Mutating a helical minibinder against a cockroach Golgi complex subunit

A phenylalanine lay at the heart of the site, offering its aromatic ring from a helical surface rich in leucine and isoleucine. It belonged to the target, conserved oligomeric Golgi complex subunit 4-like isoform X1 from Periplaneta americana.

Target sequence: MVSVRTDCTSVTNSFSLLHEAATQLGAVVTQKFDEAVRAEELASVERFFKIFPLLGMQDEGLIKFSLYLCSKLQETAHQNLLVALETNPSNKRASVIYADTLTLLFEGIARISEIHQPLVETYYGNGRKATYCGII

Starting binder, 84 residues: MSEEERERLVRGFVRELRSRSGTPREDARALSAFPRRIAEEDDERGSLALFAYRLLAEFLRRNWPFNRSSSAVRAFLRLVSALR

A model of the two together, with the target as the first chain:
């Protein structure tokens, strides 16, 4: 283009195009995150998790990574429970087996907290005012 | 164990967890005995499900890395409720 309009209409159109481009990029990152989850590639999941805040998608990123980790914890707890109930080598009551499964789940959540809390702090910030982005 | 005694123990556990300044692993270790104690004294599965849900919800509120997002916490609790 050999000329550029500088009126309010041209500036408004440019901002609309930038907003649409950012929205399209957000959709691509979301798709790539979901592909990484299906492929069970943790490094890729973490990589795309780090990108969400750069696009202003902090809450979406937190929700998606939380759900991913929750589903893995749930699957592990369910498998531990099923194996313990089927093998039951000490002939424990079901209530004791459920209690032991809960203890393992707490330990799993603790490991996730120690591994992922620094990641959240590094890329999503302090969490107080960053989480109020767009509120006031 | 009566329903009242169980509720008292759960409230005591939650209060203790809220007053601690330990790491997530220290919290898990310090409090892991309570589910076993309830299970050994009360074989009713419904009581254990309620106990497990309440403890898990409080433990997550304190120790889940994404707890700064109310939506992330709410979504997690919804999934936990589906396990009951």
């Amino acid at each position: 283009m050999v000329s550029v309009r500088t009126d309010c209409t041209s500036v408004t159109n440019s901002f609309s195009l930038l907003h649409e481009a950012a929205t399209q990029l957000g959709a691509v990152v979301t798709q790539k995150f979901d592909e990484a989850v299906r492929a069970e590639e943790l490094a890729s999941v973490e990589r795309f998790f780090k990108i969400f805040p750069l696009l202003g998608m902090q809450d979406e990123g937190l929700i998606k990574f939380s759900l991913y980790l929750c589903s893995k914890l749930q699957e592990t707890a369910h498998q531990n429970l099923l194996v313990a109930l089927e093998t039951n080598p000490s002939n424990k009551r079901a209530s004791v087996i459920y209690a032991d499964t809960l203890t393992l789940l707490f330990e799993g959540i603790a490991r996730i907290s120690e591994i992922h809390q620094p990641l959240v702090e590094t890329y999503y910030g302090n969490g107080r005012k960053a989480t109020y982005c767009g509120i006031i | 164990m009566s329903e009242e005694e169980r509720e008292r123990l759960v409230r005591g556990f939650v209060r203790e967890l809220r007053s601690r300044s330990g790491t997530p692993r220290e919290d898990a270790r310090a409090l892991s005995a309570f589910p076993r104690r309830i299970a050994e004294e009360d074989d009713e599965r419904g009581s254990l499900a309620l106990f497990a849900y309440r403890l898990l919800a409080e433990f997550l509120r304190r120790n889940w890395p994404f707890n700064r997002s109310s939506s992330a916490v709410r979504a997690f609790l919804r999934l936990v409720s589906a396990l009951r």

Every structure and effect described here was predicted, and none rested on a binding measurement.

That phenylalanine, target F106, was covered by helices 2 and 3 of the starting binder. The loop after helix 3 placed binder W64 and F66 around target L69, while helix 4 ran past target C70 and Q74. Salt bridges reached target R93, D100 and E114. Each variant was made from the working design, meaning the best binder so far, and compared with it. All mutations were in the binder.

1. L79I, in helix 4, was predicted to be helpful. The leucine had rested on target C70, whereas the isoleucine met target L105 and the binder shifted. Binder P65 and F66 gained target Q117 and H116 respectively, while binder R68 and S71 gave up contacts. Moving the side-chain branch nearer the backbone probably helped by reseating the binder. This variant became the working design.

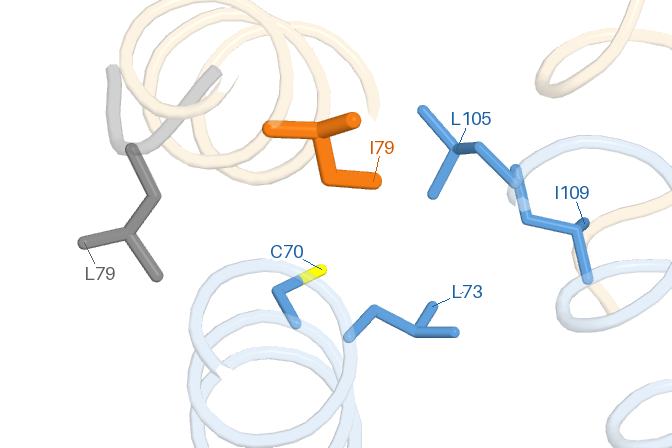
L79I near target C70, L73, L105 and I109, with the old binder laid onto the new pose, the old side chain gray, the new one orange and target residues blue. Throughout, dashed lines are the polar contacts of just the one model drawn; the text goes by what most predictions agree on, which may be fewer bonds.

2. R25K in helix 2, with L55Y, F59H and N63I in helix 3, gave a poorer predicted binder. The lysine lost the arginine's salt bridge to target E114, the histidine lost the phenylalanine's packing against target F106 and I109, and the tyrosine found no lasting partner. Binder I63 reached target I109 in place of a backbone hydrogen bond to target S113, and the pose moved. A polar ring over a hydrophobic patch was a plausible cause, though it was not tested alone.

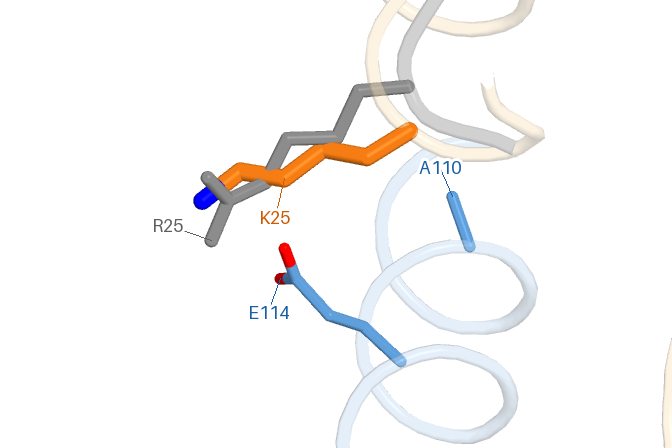
R25K beside target A110 and E114.

3. F66G and N67R, in the loop after helix 3, were predicted to be very harmful. Binder F66 had filled a pocket lined by target F49, L62, F65, S66, L69, H116 and V120, while binder N67 had only grazed the surface. The variant could not be placed reliably, so its contacts were unknown. Glycine would be expected both to empty the pocket and to loosen the loop.

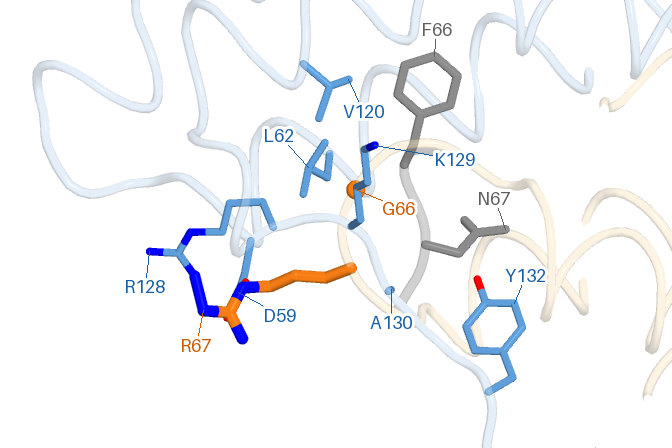
F66G and N67R with target D59, L62, V120, R128 and Y132.

4. Pairing W64F with F66G in the same loop produced a far poorer predicted binder, with no dependable docking position. Binder W64 had hydrogen-bonded to target S66 and lain against target L69, I109, I112 and their neighbours. Phenylalanine cannot make that bond, but the glycine shared with variant 3 may have been enough to explain the result.

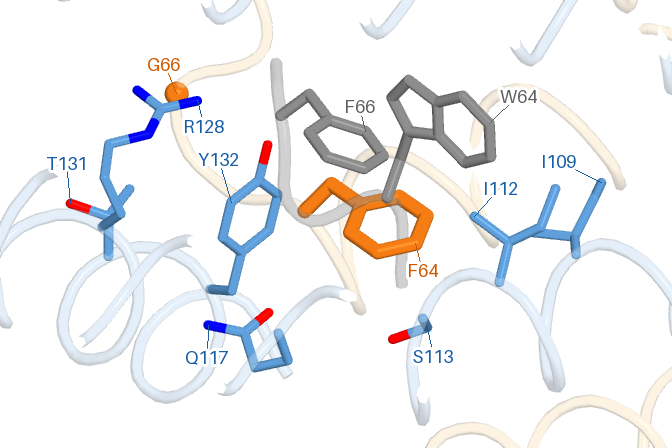
W64F and F66G, overlaid on the earlier pose, near target I109, I112, S113 and Q117.

5. The combination of P24N and R36Y in helix 2, F66L in the loop and A82I in helix 4 was predicted to be severely harmful. Binder P24 had touched target A110 and S113, binder R36 had paired with target D100, and binder A82 had met target Q74. No trustworthy complex emerged. Leucine may have underfilled the phenylalanine's pocket, but the lost charge or the other mutations could also have contributed.

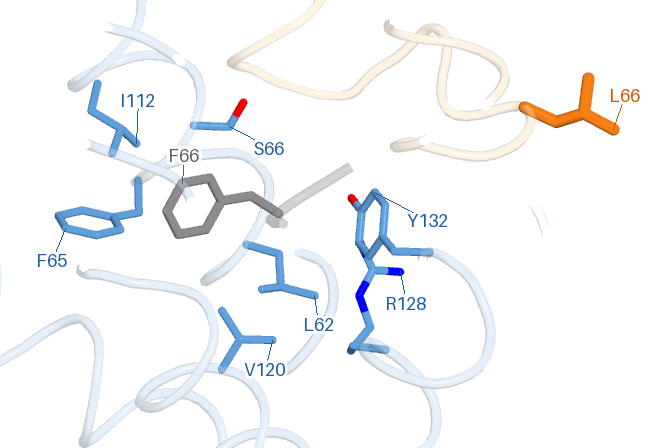
F66L, overlaid on the earlier pose, among target L62, F65, S66 and V120.

6. P24T and A39G in helix 2, together with F59Y and R62Y in helix 3, made a much poorer predicted binder whose placement was uncertain. Binder A39 had sat against target S95 and V96, with backbone hydrogen bonds to target R93 and S95; binder R62 had lacked a stable partner. Glycine might have frayed the helix end, and a hydroxyl at binder position 59 might have been costly to bury beside target F106.

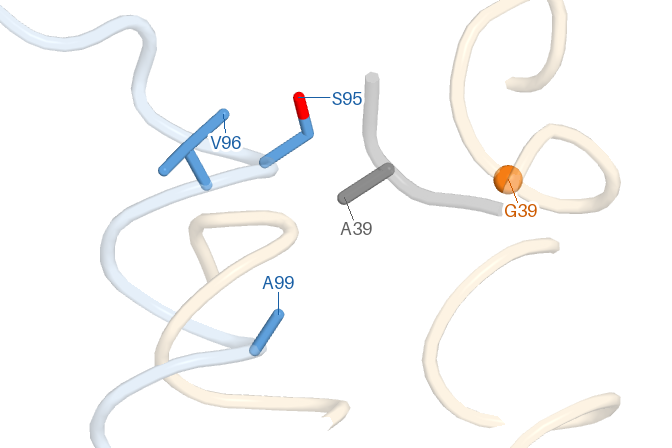
A39G, overlaid on the earlier pose, beside target S95, V96 and A99.

7. D42E, in the loop between helices 2 and 3, was predicted to be harmful. The aspartate had just brushed target S95, and the glutamate gained backbone hydrogen bonds to target R93 and S95. Farther away, binder L60 lost target I109 and binder W64 lost target L73. With both gains and losses, the contacts did not clearly explain the result.

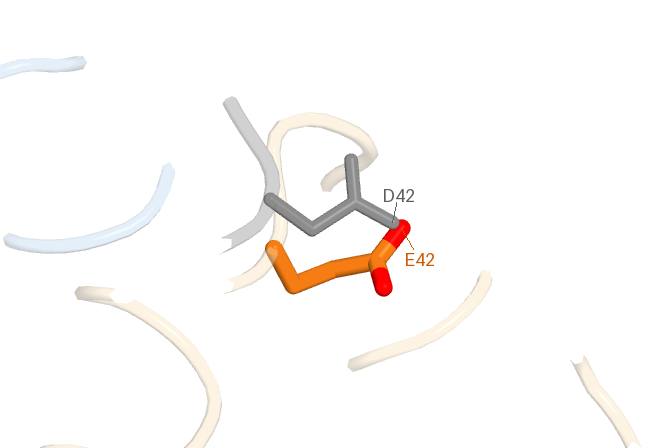
D42E, with no target residue near enough to draw.

8. R61E in helix 3, plus W64F, F66G and N67A in the following loop, yielded a far poorer predicted binder. Binder R61 and N67 had contributed little direct contact, whereas both aromatic residues had packed extensively. As in the earlier variants carrying F66G, no convincing pose was found, which again suggested that the vacated pocket was to blame.

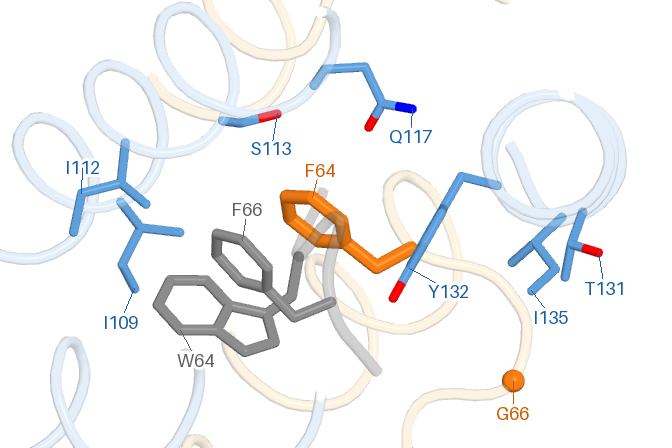
W64F and F66G, overlaid on the earlier pose, with target I109, I112, Y132 and I135.

9. On its own, the loop mutation F66M was predicted to be harmful. Methionine kept target L62, F65 and S66 but no longer reached target F49, L69, H116 or V120. This isolated the value of binder F66: a flexible hydrophobic chain apparently could not fill the pocket as a broad, rigid ring did.

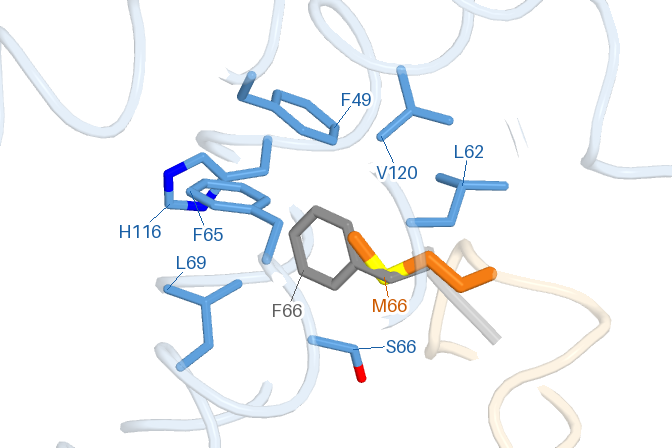
F66M among target F49, L62, F65, S66, L69, H116 and V120.

10. P35L in helix 2, R45A in helix 3, V80I in helix 4 and R84A at the C terminus gave a better predicted binder. Binder L35 kept the proline's contact with target L102 and exchanged target A99 for F106. Binder I80 reached target L105, where valine had made no lasting contact, and both alanines stayed near target Y98. Fuller hydrophobic packing and a helix relieved of a proline were likely benefits, though no single mutation could take the credit. All four were carried forward.

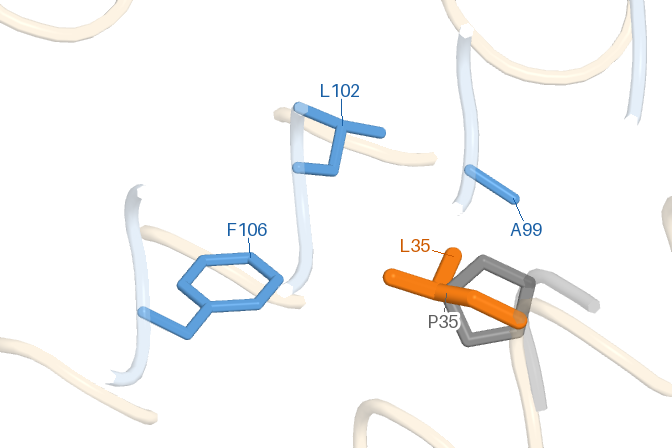
P35L beside target A99, L102 and F106.

11. F59M in helix 3, with W64L, N67W and R68I in the adjoining loop, was predicted to be strongly harmful. Binder F59 and W64 had both packed against target I109, and binder N67 and R68 had lain by target Y132. The variant had no reliable pose even though binder F66 remained. Losing both rings around target I109 may have been too much, or the new side chains may have distorted the loop.

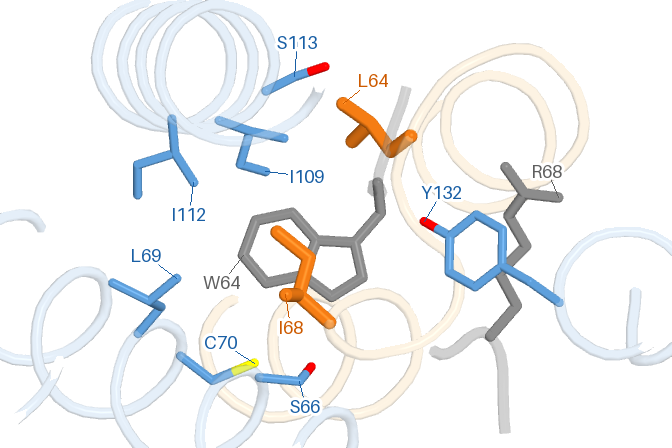
R68I and W64L, overlaid on the earlier pose, near target S66, L69, I109 and Y132.

12. L31I in helix 2 and A82S in helix 4 were together predicted to be helpful. Isoleucine lay against target F106 as leucine had, while serine made a hydrogen bond to target H78 where alanine had had no steady partner. Binder L48 also exchanged target S95 for L102. The new polar bond was an attractive explanation, but a better fit at position 31 was also possible. Both mutations entered the working design.

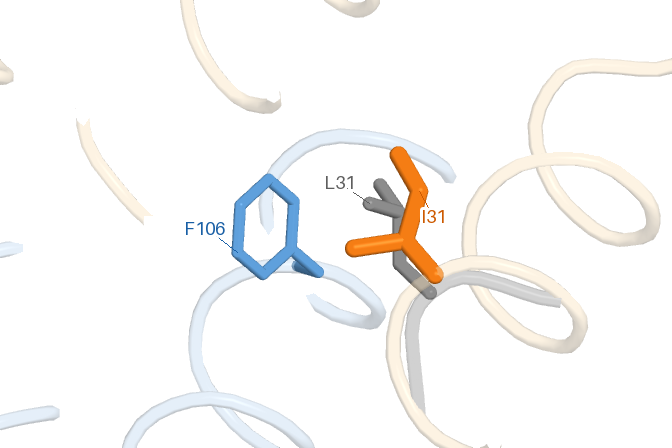
L31I next to target F106.

13. R25S in helix 2 and L55I in helix 3 were predicted to be harmless, but brought no gain and were not kept. Serine replaced the arginine's salt bridge to target E114 with a hydrogen bond and preserved the backbone bond to that residue. The isoleucine only skimmed target F106. A neutral polar partner therefore seemed sufficient for target E114.

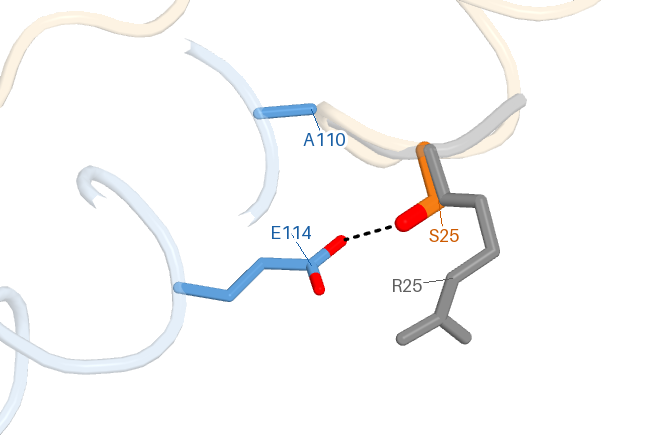
R25S beside target A110 and E114.

14. With R25S and S32G, both in helix 2, predicted binding was about the same, and the working design stood. Binder S25 again hydrogen-bonded to target E114, while the glycine gave up the hydrogen bond and packing that binder S32 had made with target T103. That bond appeared dispensable, or was offset by new packing of binder A28 on target E107 and binder R36 on target D100.

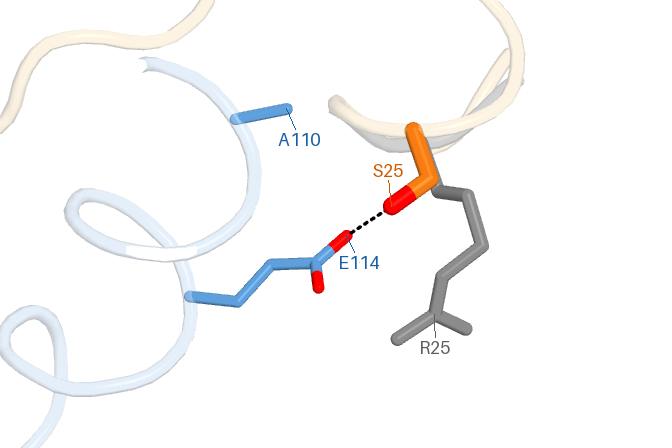
R25S with target A110 and E114.

15. L35A in helix 2, combined with A72R, S82P and L83F in helix 4, made a poorer predicted binder. Alanine lost the leucine's hold on target L102 and F106, and proline packed around target H78 without the serine's hydrogen bond. Binder F83 kept target T101 but left target A77, H78, L81 and Y98 for L102 and L105. Binder R72 gained contacts with target I135 and I136. The lost packing and a helix-straining proline probably outweighed the additions.

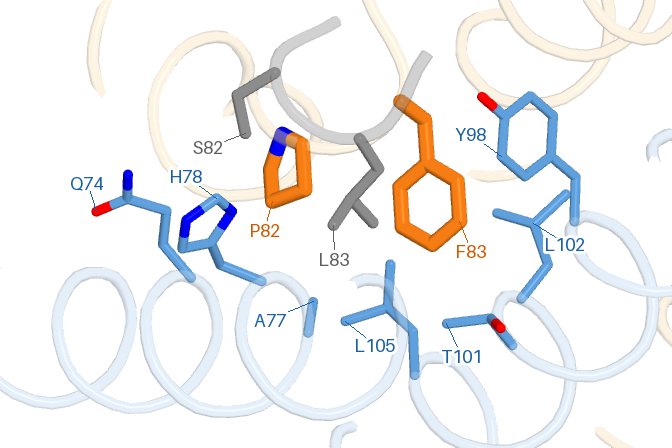
L83F and S82P among target Q74, A77, H78, Y98, T101, L102 and L105.

16. D42E, in the loop after helix 2 of the current working design, was predicted to be neutral and was not adopted. Aspartate and glutamate made the same backbone hydrogen bond to target S95, with some packing rearranged elsewhere. Since this mutation had been harmful in variant 7, its effect seemed to depend on the surrounding sequence.

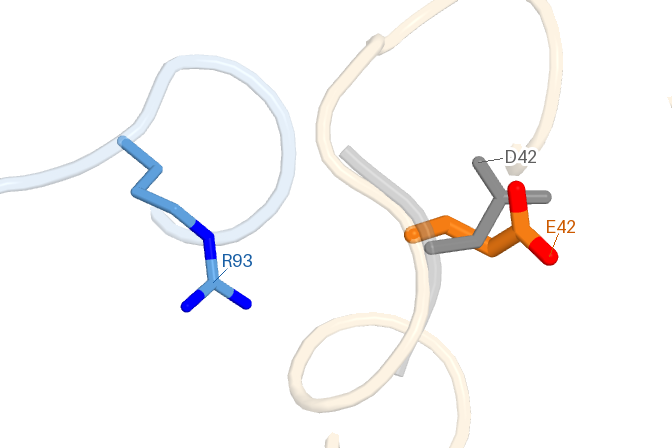
D42E, with no target residue close enough to be shown.

17. L35I in helix 2 and W64F in the loop after helix 3 gave neither a better nor a poorer predicted binder, leaving the working design unchanged. Isoleucine retained target L102 and F106 and added target A99. Phenylalanine lost the tryptophan's hydrogen bond and packing, merely grazing target S113, while binder F76 and L56 picked up target S66 and I109 respectively. The tryptophan thus looked replaceable here, perhaps because other residues compensated.

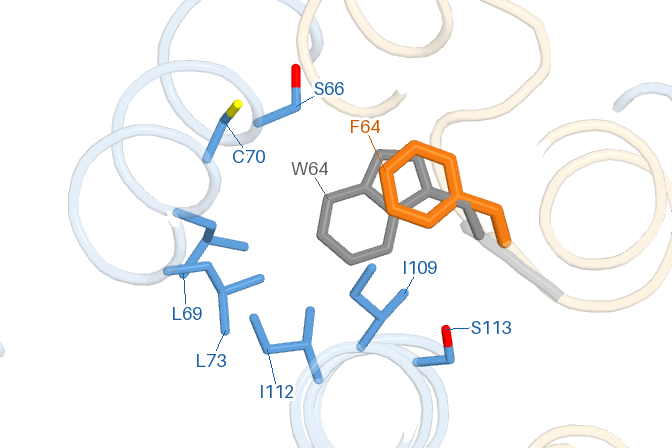
W64F near target S66, L69, I109, I112 and S113.

The best design overall was variant 12, carrying L31I, P35L, R45A, L79I, V80I, A82S and R84A. It was a far better predicted binder than the start, and its interface was modelled with confidence.

Final sequence: MSEEERERLVRGFVRELRSRSGTPREDARAISAFLRRIAEEDDEAGSLALFAYRLLAEFLRRNWPFNRSSSAVRAFLRIISSLA

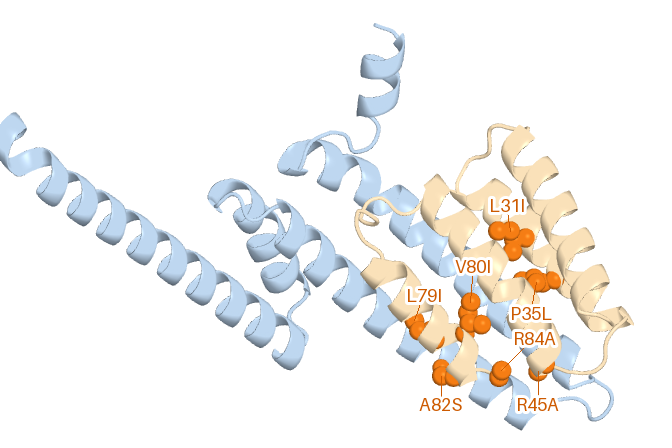
The whole final complex, with the target pale blue, the binder pale orange and side chains that differ from the start as orange spheres.

Most clearly, the predictions favored phenylalanine at binder position 66, in the pocket around target F49, F65 and V120. They also favored hydrophobic cover over target L102, F106 and I109, supplied by binder I31, L56, F59, F76 and a leucine or isoleucine at 35. Along helix 4, the preferred design had binder I79 finally resting on target Q74, binder I80 on target L102, a small hydroxyl at 82 for target H78, and binder L83 between target L81 and Y98. Of these preferences, only those at 66 and 79 were tested singly.

There was more freedom at binder positions 25, 32 and 64, which tolerated serine, glycine and phenylalanine respectively, while lengthening binder D42 offered no predicted benefit. The predictions argued against replacing binder F66 with glycine or a nonaromatic chain. Less certainly, because the mutations came in groups, they also disfavored replacing binder F59, shrinking binder L35, and putting glycine at 39 or proline at 82.